The target is the protein NrdI: MLIAYDSRTGNVRRFVRKLDAESVQIDDGLTVRQPFVVVTYTTGFGEVPKKVDDFLKVNGEHLVGVAASGNRNWGQSFARSADVIAERYGVPVICKFELSGTEQDVKQFMERVEELWPAGTLS

The starting nanobody, numbered sequentially rather than by an antibody scheme: QLQLVESGGGLVQAGGSMRLSCAASGSISANSMGWHRQAPGKQRELVAAIIRIFTLYDDSVKGRFTISRDNTKNTVYLQMNSLKVEDTAVYYCARTIMTAYSTNRYWGQGTQVTVSS

Computed backbone of the complex, before any changes:
Amino acid sequence: MLIAYDSRTGNVRRFVRKLDAESVQIDDGLTVRQPFVVVTYTTGFGEVPKKVDDFLKVNGEHLVGVAASGNRNWGQSFARSADVIAERYGVPVICKFELSGTEQDVKQFMERVEELWPAGTLS
Amino acid sequence: QLQLVESGGGLVQAGGSMRLSCAASGSISANSMGWHRQAPGKQRELVAAIIRIFTLYDDSVKGRFTISRDNTKNTVYLQMNSLKVEDTAVYYCARTIMTAYSTNRYWGQGTQVTVSS
Repeated sequence: MLIAYDSRTGNVRRFVRKLDAESVQIDDGLTVRQPFVVVTYTTGFGEVPKKVDDFLKVNGEHLVGVAASGNRNWGQSFARSADVIAERYGVPVICKFELSGTEQDVKQFMERVEELWPAGTLS
Repeated sequence: QLQLVESGGGLVQAGGSMRLSCAASGSISANSMGWHRQAPGKQRELVAAIIRIFTLYDDSVKGRFTISRDNTKNTVYLQMNSLKVEDTAVYYCARTIMTAYSTNRYWGQGTQVTVSS
């Protein structure tokens, strides 16, 4: 399972580095032709970062799940970028985490990716 | 609650073909759908899965089985070709529903597939 991510402050990058998975940082012009999970951050208004939004407009048919970093002080807007993406592309929210994520967040992410896309049967 | 109903099982000779169907009571377009099988005395094992536009197969069935989905009919299919005696099992349709807080897997009742030599 490929992880495509964008990180503003290094938190998402640090979370992704804890995962036992291949990853790629989202940049302008990146094309993905295999199933992927996106890991993003949330802006202060619960919005999807523009770079992630633009990437998904081009690559969204290959998206299979989403995770996002957020701040629990936002209440209902906690990691809301994941919910926006999930609704727009018809994919599950795999994980919501704070900062760079806990060991439990990493474990939950990996277990849930395996439930969606069992590694033993990947092509 | 979404319900899954399998059909199409039965007796077939080795080398034959069979198509299983799984009718869902609601939309399956956003879900991970799959076929599992359980042979007598064995644990239930994944055979094939479909999520979005992607499919995956257990190595034992690659090239012989094809999973497909018709989202307008809320139905998942398993086309089984070149059947072998070792494919004999009860076949179960499965739906995985994941939220940020839980993962739930739902099963059909199963349909028996028996491959005779």

All structures and binding outcomes described here are computational predictions, and none has been measured.

The first variant changes the nanobody's Arg52 to Tyr in CDR2 and Met98 to Tyr in CDR3, and is predicted to bind far worse. Originally, Arg52 hydrogen-bonds to the backbone of target Leu63, while Met98 lies against target Pro92, Ile94, Arg112 and Leu116. The rings may fit poorly, but the variant cannot be placed reliably, and neither substitution can be blamed alone.

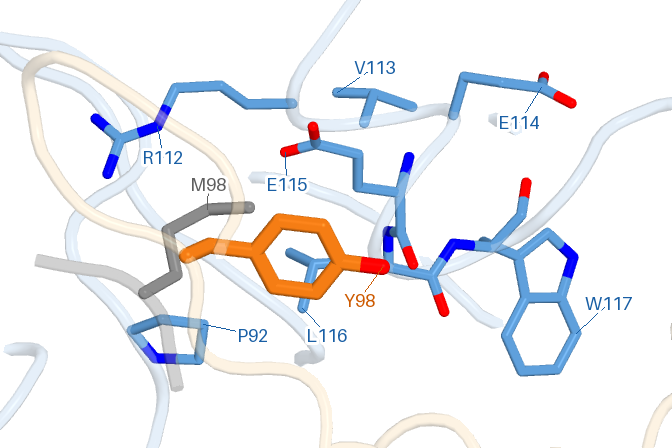
Met98 to Tyr, overlaid on the earlier pose near target Pro92, Arg112 and Leu116, with the old side chain gray, the new orange and target residues blue. These views use one predicted model apiece and draw its polar contacts as dashes; the text follows the consensus of the predictions, so the two can differ.

Changing Thr103 to Glu in CDR3 of the starting design is computed to be unfavorable. The threonine hydrogen-bonds to target Arg112 and Glu115. Repulsion from Glu115 is plausible, although the new pose is uncertain.

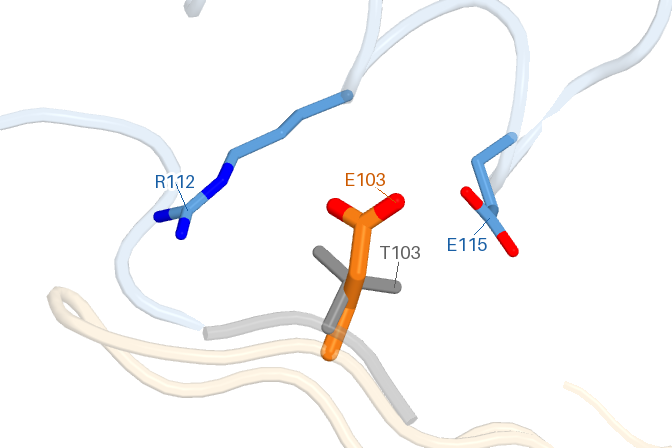
Thr103 to Glu, with target Arg112 and Glu115.

Phe54 to His and Leu56 to Arg, both in CDR2, are together predicted to bind better and are carried forward. His54 keeps the ring contacts with target Pro35, His62 and Trp117, trades Val64 for Gln34, and adds a hydrogen bond to His62. Arg56 still lies along target Trp117 and now bonds to the Pro118 backbone. Both may help by adding polar bonds while preserving packing.

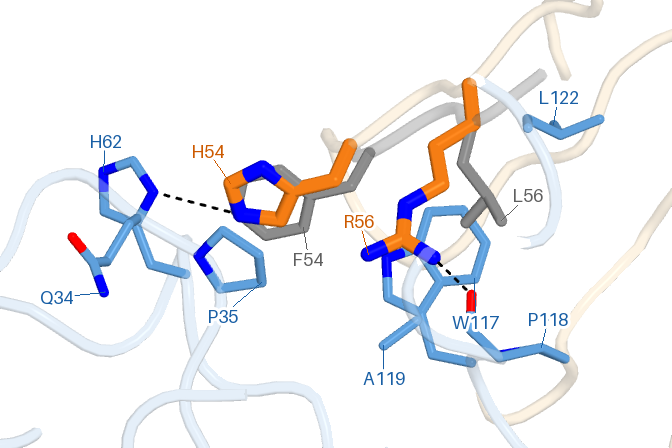
Phe54 to His and Leu56 to Arg, with target His62, Trp117 and Pro118.

With Ile53 to Leu and Tyr57 to Val in CDR2, predicted binding is about the same, so neither is kept. Leucine meets target Glu61 as isoleucine does, and valine gives up only a glancing contact with the target's last residues.

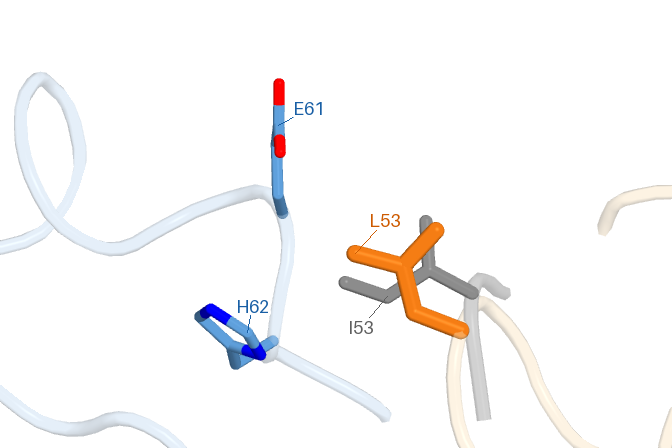
Ile53 to Leu, beside target Glu61 and His62.

The CDR2 substitution Ala49 to Val is computed to be favorable and joins the best design so far. Alanine touches only target Trp117, whereas valine also reaches Pro118, as does the nanobody's framework Leu46 in this model. The added methyl groups probably fill space against this nonpolar surface.

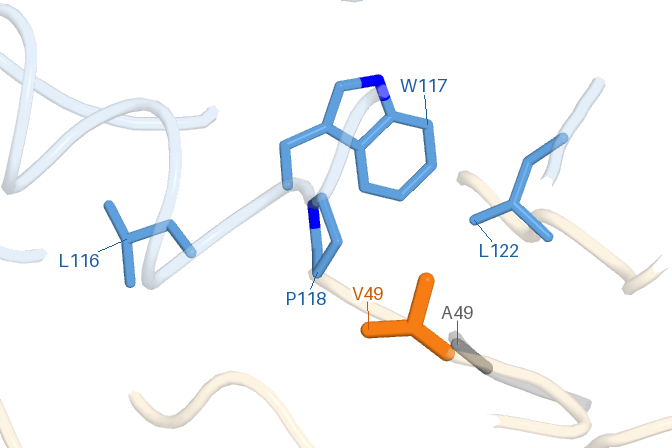
Ala49 to Val, with target Trp117 and Pro118.

A variant combining Thr99 to Trp and Thr103 to His in CDR3 is predicted to bind far worse. Beforehand, the Thr99 backbone bonds to target Arg112, and Thr103 to target Glu115. Bulky rings might disrupt this arrangement, but there is no trustworthy model to show how.

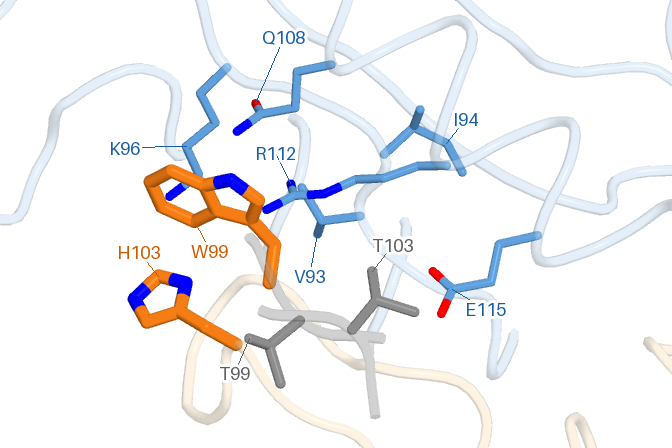
Thr99 to Trp and Thr103 to His, near target Arg112 and Glu115.

Ser32 to Ala in CDR1, paired with Met98 to Ile, is computed to be unfavorable. Alanine lacks the hydroxyl that bonds to the backbone of target Leu116, and isoleucine loses contact with target Ile94. Target Glu115 gains a salt bridge to nanobody Arg105 but loses its bond to Thr103. This variant alone cannot separate the two substitutions.

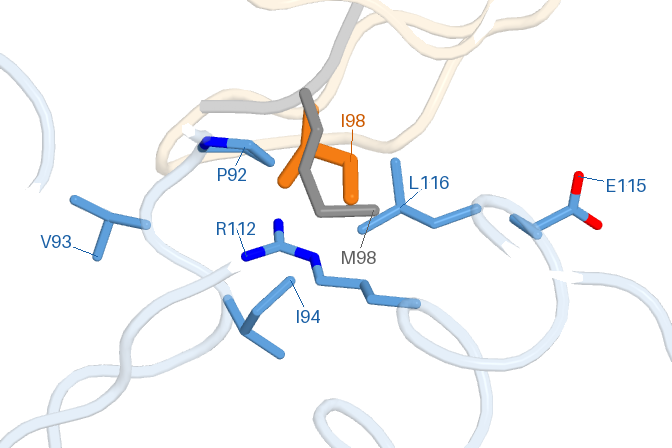
Met98 to Ile, with target Pro92, Ile94 and Leu116.

Changing Ile51 to Val in CDR2 and Ala100 to Ile in CDR3 gives better predicted binding, and both are kept. Val51 retains target Val64 and Trp117 but lets go of Leu116. Ile100 keeps target Lys96 and gains Cys95, while losing Val93 and a backbone bond to Arg112. These exchanges do not clearly explain the gain.

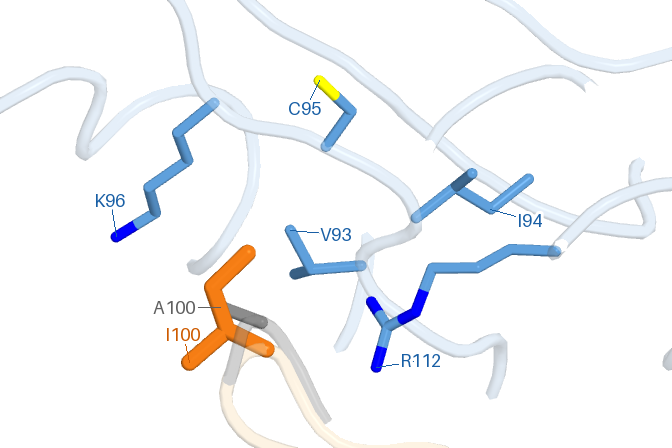
Ala100 to Ile, near target Val93, Cys95 and Lys96.

Val49 to Lys with Arg52 to Ser is computed to be strongly unfavorable. Arg52 bonds to the backbones of target Gly60, Leu63 and Tyr89 and rests against Val64 and Val91; serine bonds to the Glu61 and Leu63 backbones without that packing. Lys49 reaches the backbone of target Glu115 but leaves Trp117. Lost nonpolar contact at either position could contribute.

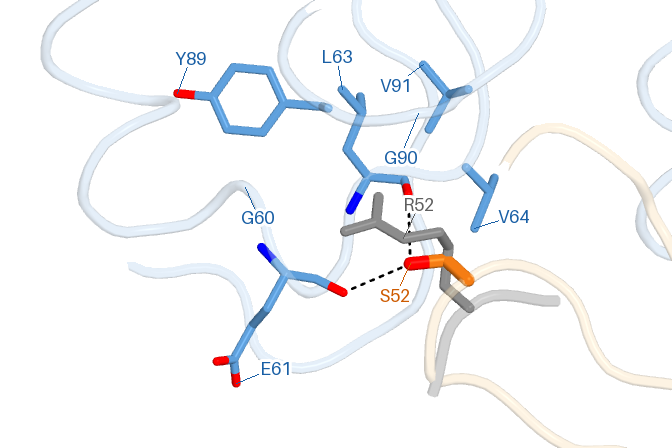
Arg52 to Ser, with target Gly60, Glu61, Leu63 and Tyr89.

Made alone, Met98 to Ile is predicted to bind better and is carried forward. The branched side chain exchanges target Ile94 for Glu115, while nanobody Val51 and Ile100 gain target Leu116 and Val93, respectively. Improved packing seems to outweigh the hydrogen bonds CDR3 loses to target Arg112. This points to Ser32 to Ala as the earlier liability, although positions 51 and 100 have also changed since.

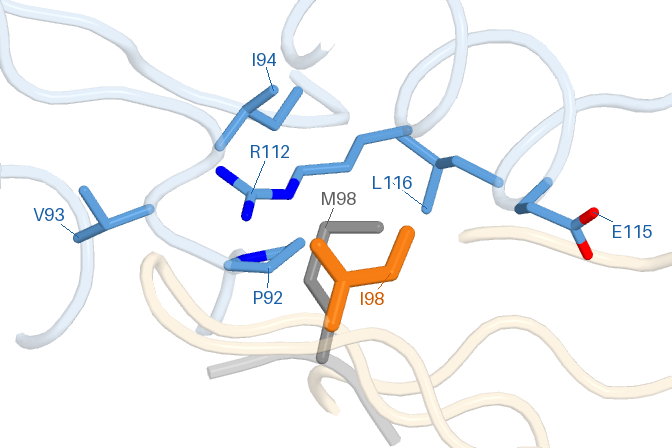
Met98 to Ile, among target Pro92, Arg112, Glu115 and Leu116.

Arg52 to Leu makes predicted binding far worse. Leucine still touches target Val64 but loses Val91, and its side chain cannot bond to the Gly60, Leu63 and Tyr89 backbones. It may cover these polar groups without satisfying them.

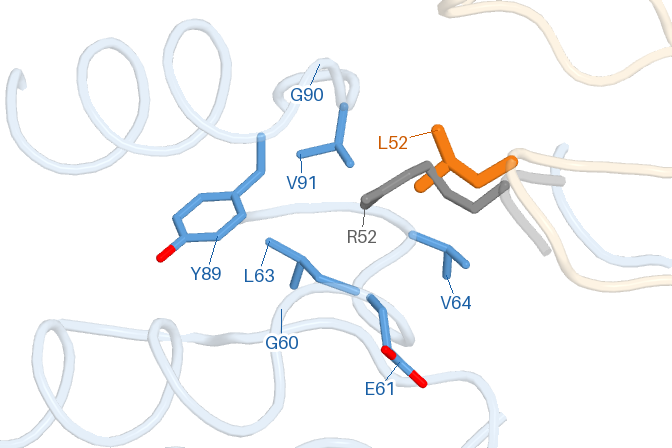
Arg52 to Leu, with target Gly60, Leu63, Val64 and Tyr89.

In CDR3, Thr96 to Lys plus Ile98 to Trp is computed to be highly unfavorable. Lys96 replaces packing against target Glu115 with a bond to its backbone, and Trp98 touches the same residues as isoleucine. The loop even gains hydrogen bonds, so the contacts do not explain the result; crowding is one possibility.

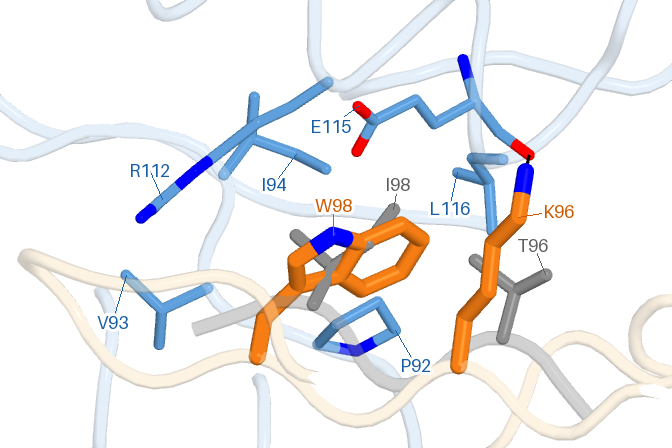
Thr96 to Lys and Ile98 to Trp, near target Pro92, Glu115 and Leu116.

Reverting Ile100 to Ala is computed to be neutral, so isoleucine stays. Alanine loses target Cys95 but adds a main-chain hydrogen bond with Val93. The earlier paired gain may therefore owe more to Val51, though that substitution is not tested alone.

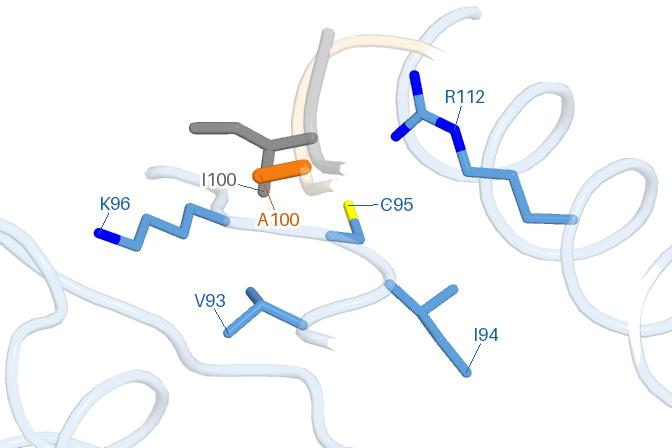
Ile100 to Ala, with target Val93, Cys95 and Lys96.

The variant with Ser29 to Lys in CDR1 and Val51 to Glu is predicted to bind far worse. Ser29 only grazes target Gly90, whereas Val51 sits among target Val64, Leu116 and Trp117. Burying a charge in that hydrophobic patch is the likelier problem, but the variant has no dependable pose to confirm it.

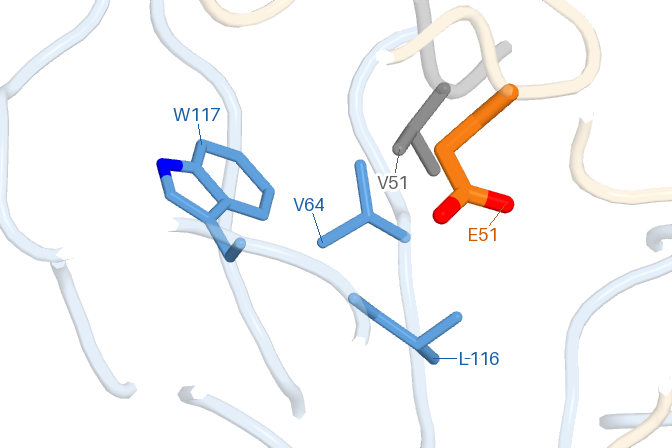
Val51 to Glu, with target Val64, Leu116 and Trp117.

Ile100 to Phe is computed to be unfavorable. The ring keeps target Lys96 and reaches Phe78, but leaves Val93 and Cys95. Since alanine and isoleucine both serve here, phenylalanine may be too large to sit in the same place.

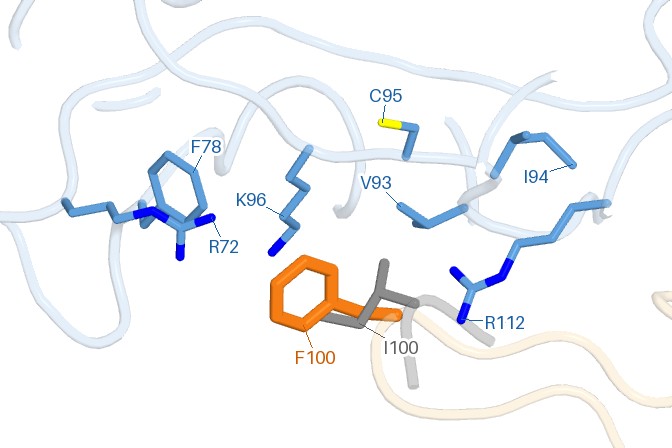
Ile100 to Phe, near target Phe78, Val93 and Lys96.

Arg52 to Gly with Thr99 to Asn leaves predicted binding about unchanged and is not adopted. Asn99, like threonine, only skims the target, while Gly52 loses all of arginine's steady contacts. The contacts do not explain this tolerance. Perhaps glycine leaves the target backbone open to water where leucine would shield it, or perhaps Asn99 compensates.

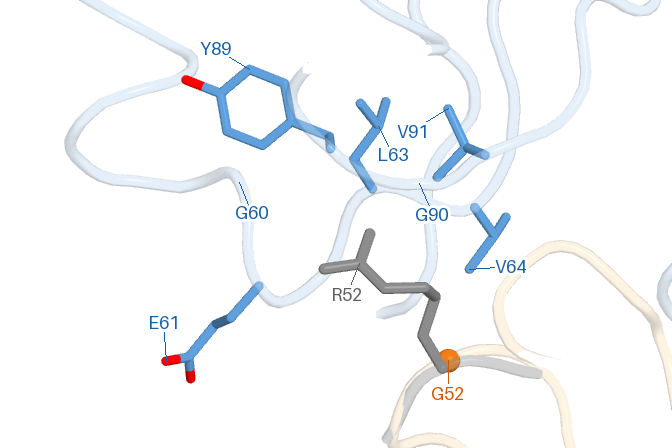
Arg52 to Gly, with target Gly60, Leu63 and Tyr89.

Changing Ile53 to Tyr is also computed to be neutral, and isoleucine remains. Tyrosine rests against target Glu61 just as isoleucine and leucine do, suggesting a position with little preference for shape.

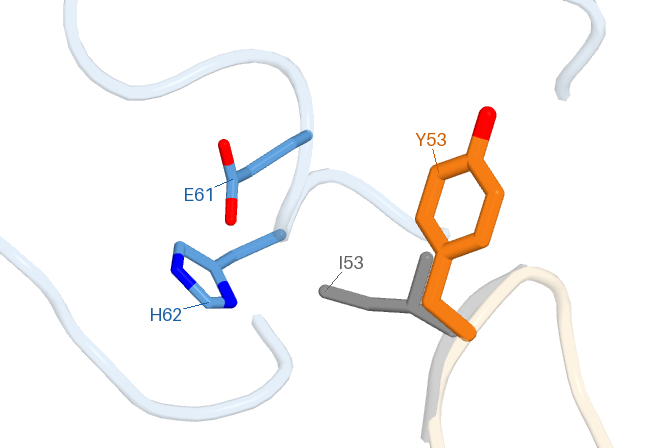
Ile53 to Tyr, beside target Glu61 and His62.

His54 to Tyr together with Thr103 to Asp is predicted to bind worse. Tyrosine preserves histidine's contacts, including the bond to target His62. Asp103 adds contact with target Arg112 but puts a negative charge beside Glu115. Repulsion there is the likelier cause, consistent with the earlier Thr103 to Glu result.

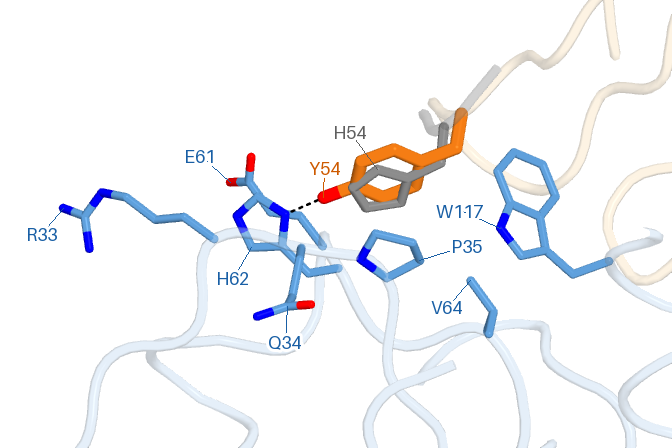
His54 to Tyr, with target Gln34, Pro35, His62 and Trp117.

The best design overall carries Ala49 to Val, Ile51 to Val, Phe54 to His, Leu56 to Arg, Met98 to Ile and Ala100 to Ile. It has a confidently modelled interface and is predicted to bind far better than the start.

Its sequence is: QLQLVESGGGLVQAGGSMRLSCAASGSISANSMGWHRQAPGKQRELVAVIVRIHTRYDDSVKGRFTISRDNTKNTVYLQMNSLKVEDTAVYYCARTIITIYSTNRYWGQGTQVTVSS

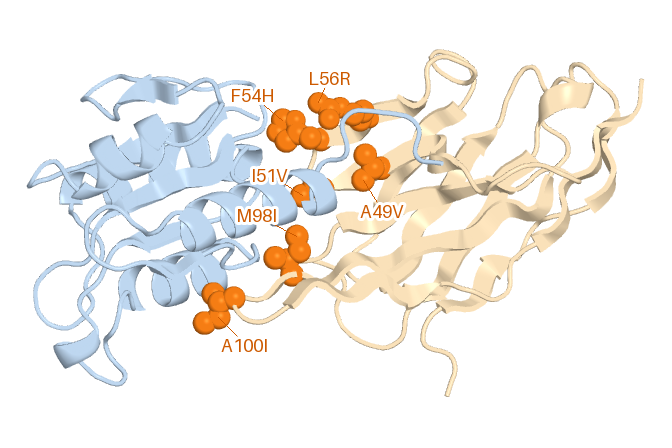
The final complex, with the target pale blue, the nanobody pale orange and the substituted side chains as orange spheres.

Against NrdI, the predictions favor compact hydrophobic side chains at nanobody positions 49, 51 and 98, covering target Val64, Pro92 and Leu116 through Pro118. Around them, they favor residues that both pack and hydrogen-bond: His54 at target His62, Arg56 along target Trp117 and Pro118, and probably Ser32 at target Leu116. Arginine at 52 suits the target backbone around Leu63 much better than leucine does, although glycine is tolerated alongside Asn99. Position 53 is permissive, and position 100 accepts alanine or isoleucine.

The predictions disfavor acidic residues at 103, next to target Glu115, and phenylalanine at 100. On the weaker evidence of paired substitutions, they also disfavor charges at 49 and 51 and large aromatic rings at 98 and 99.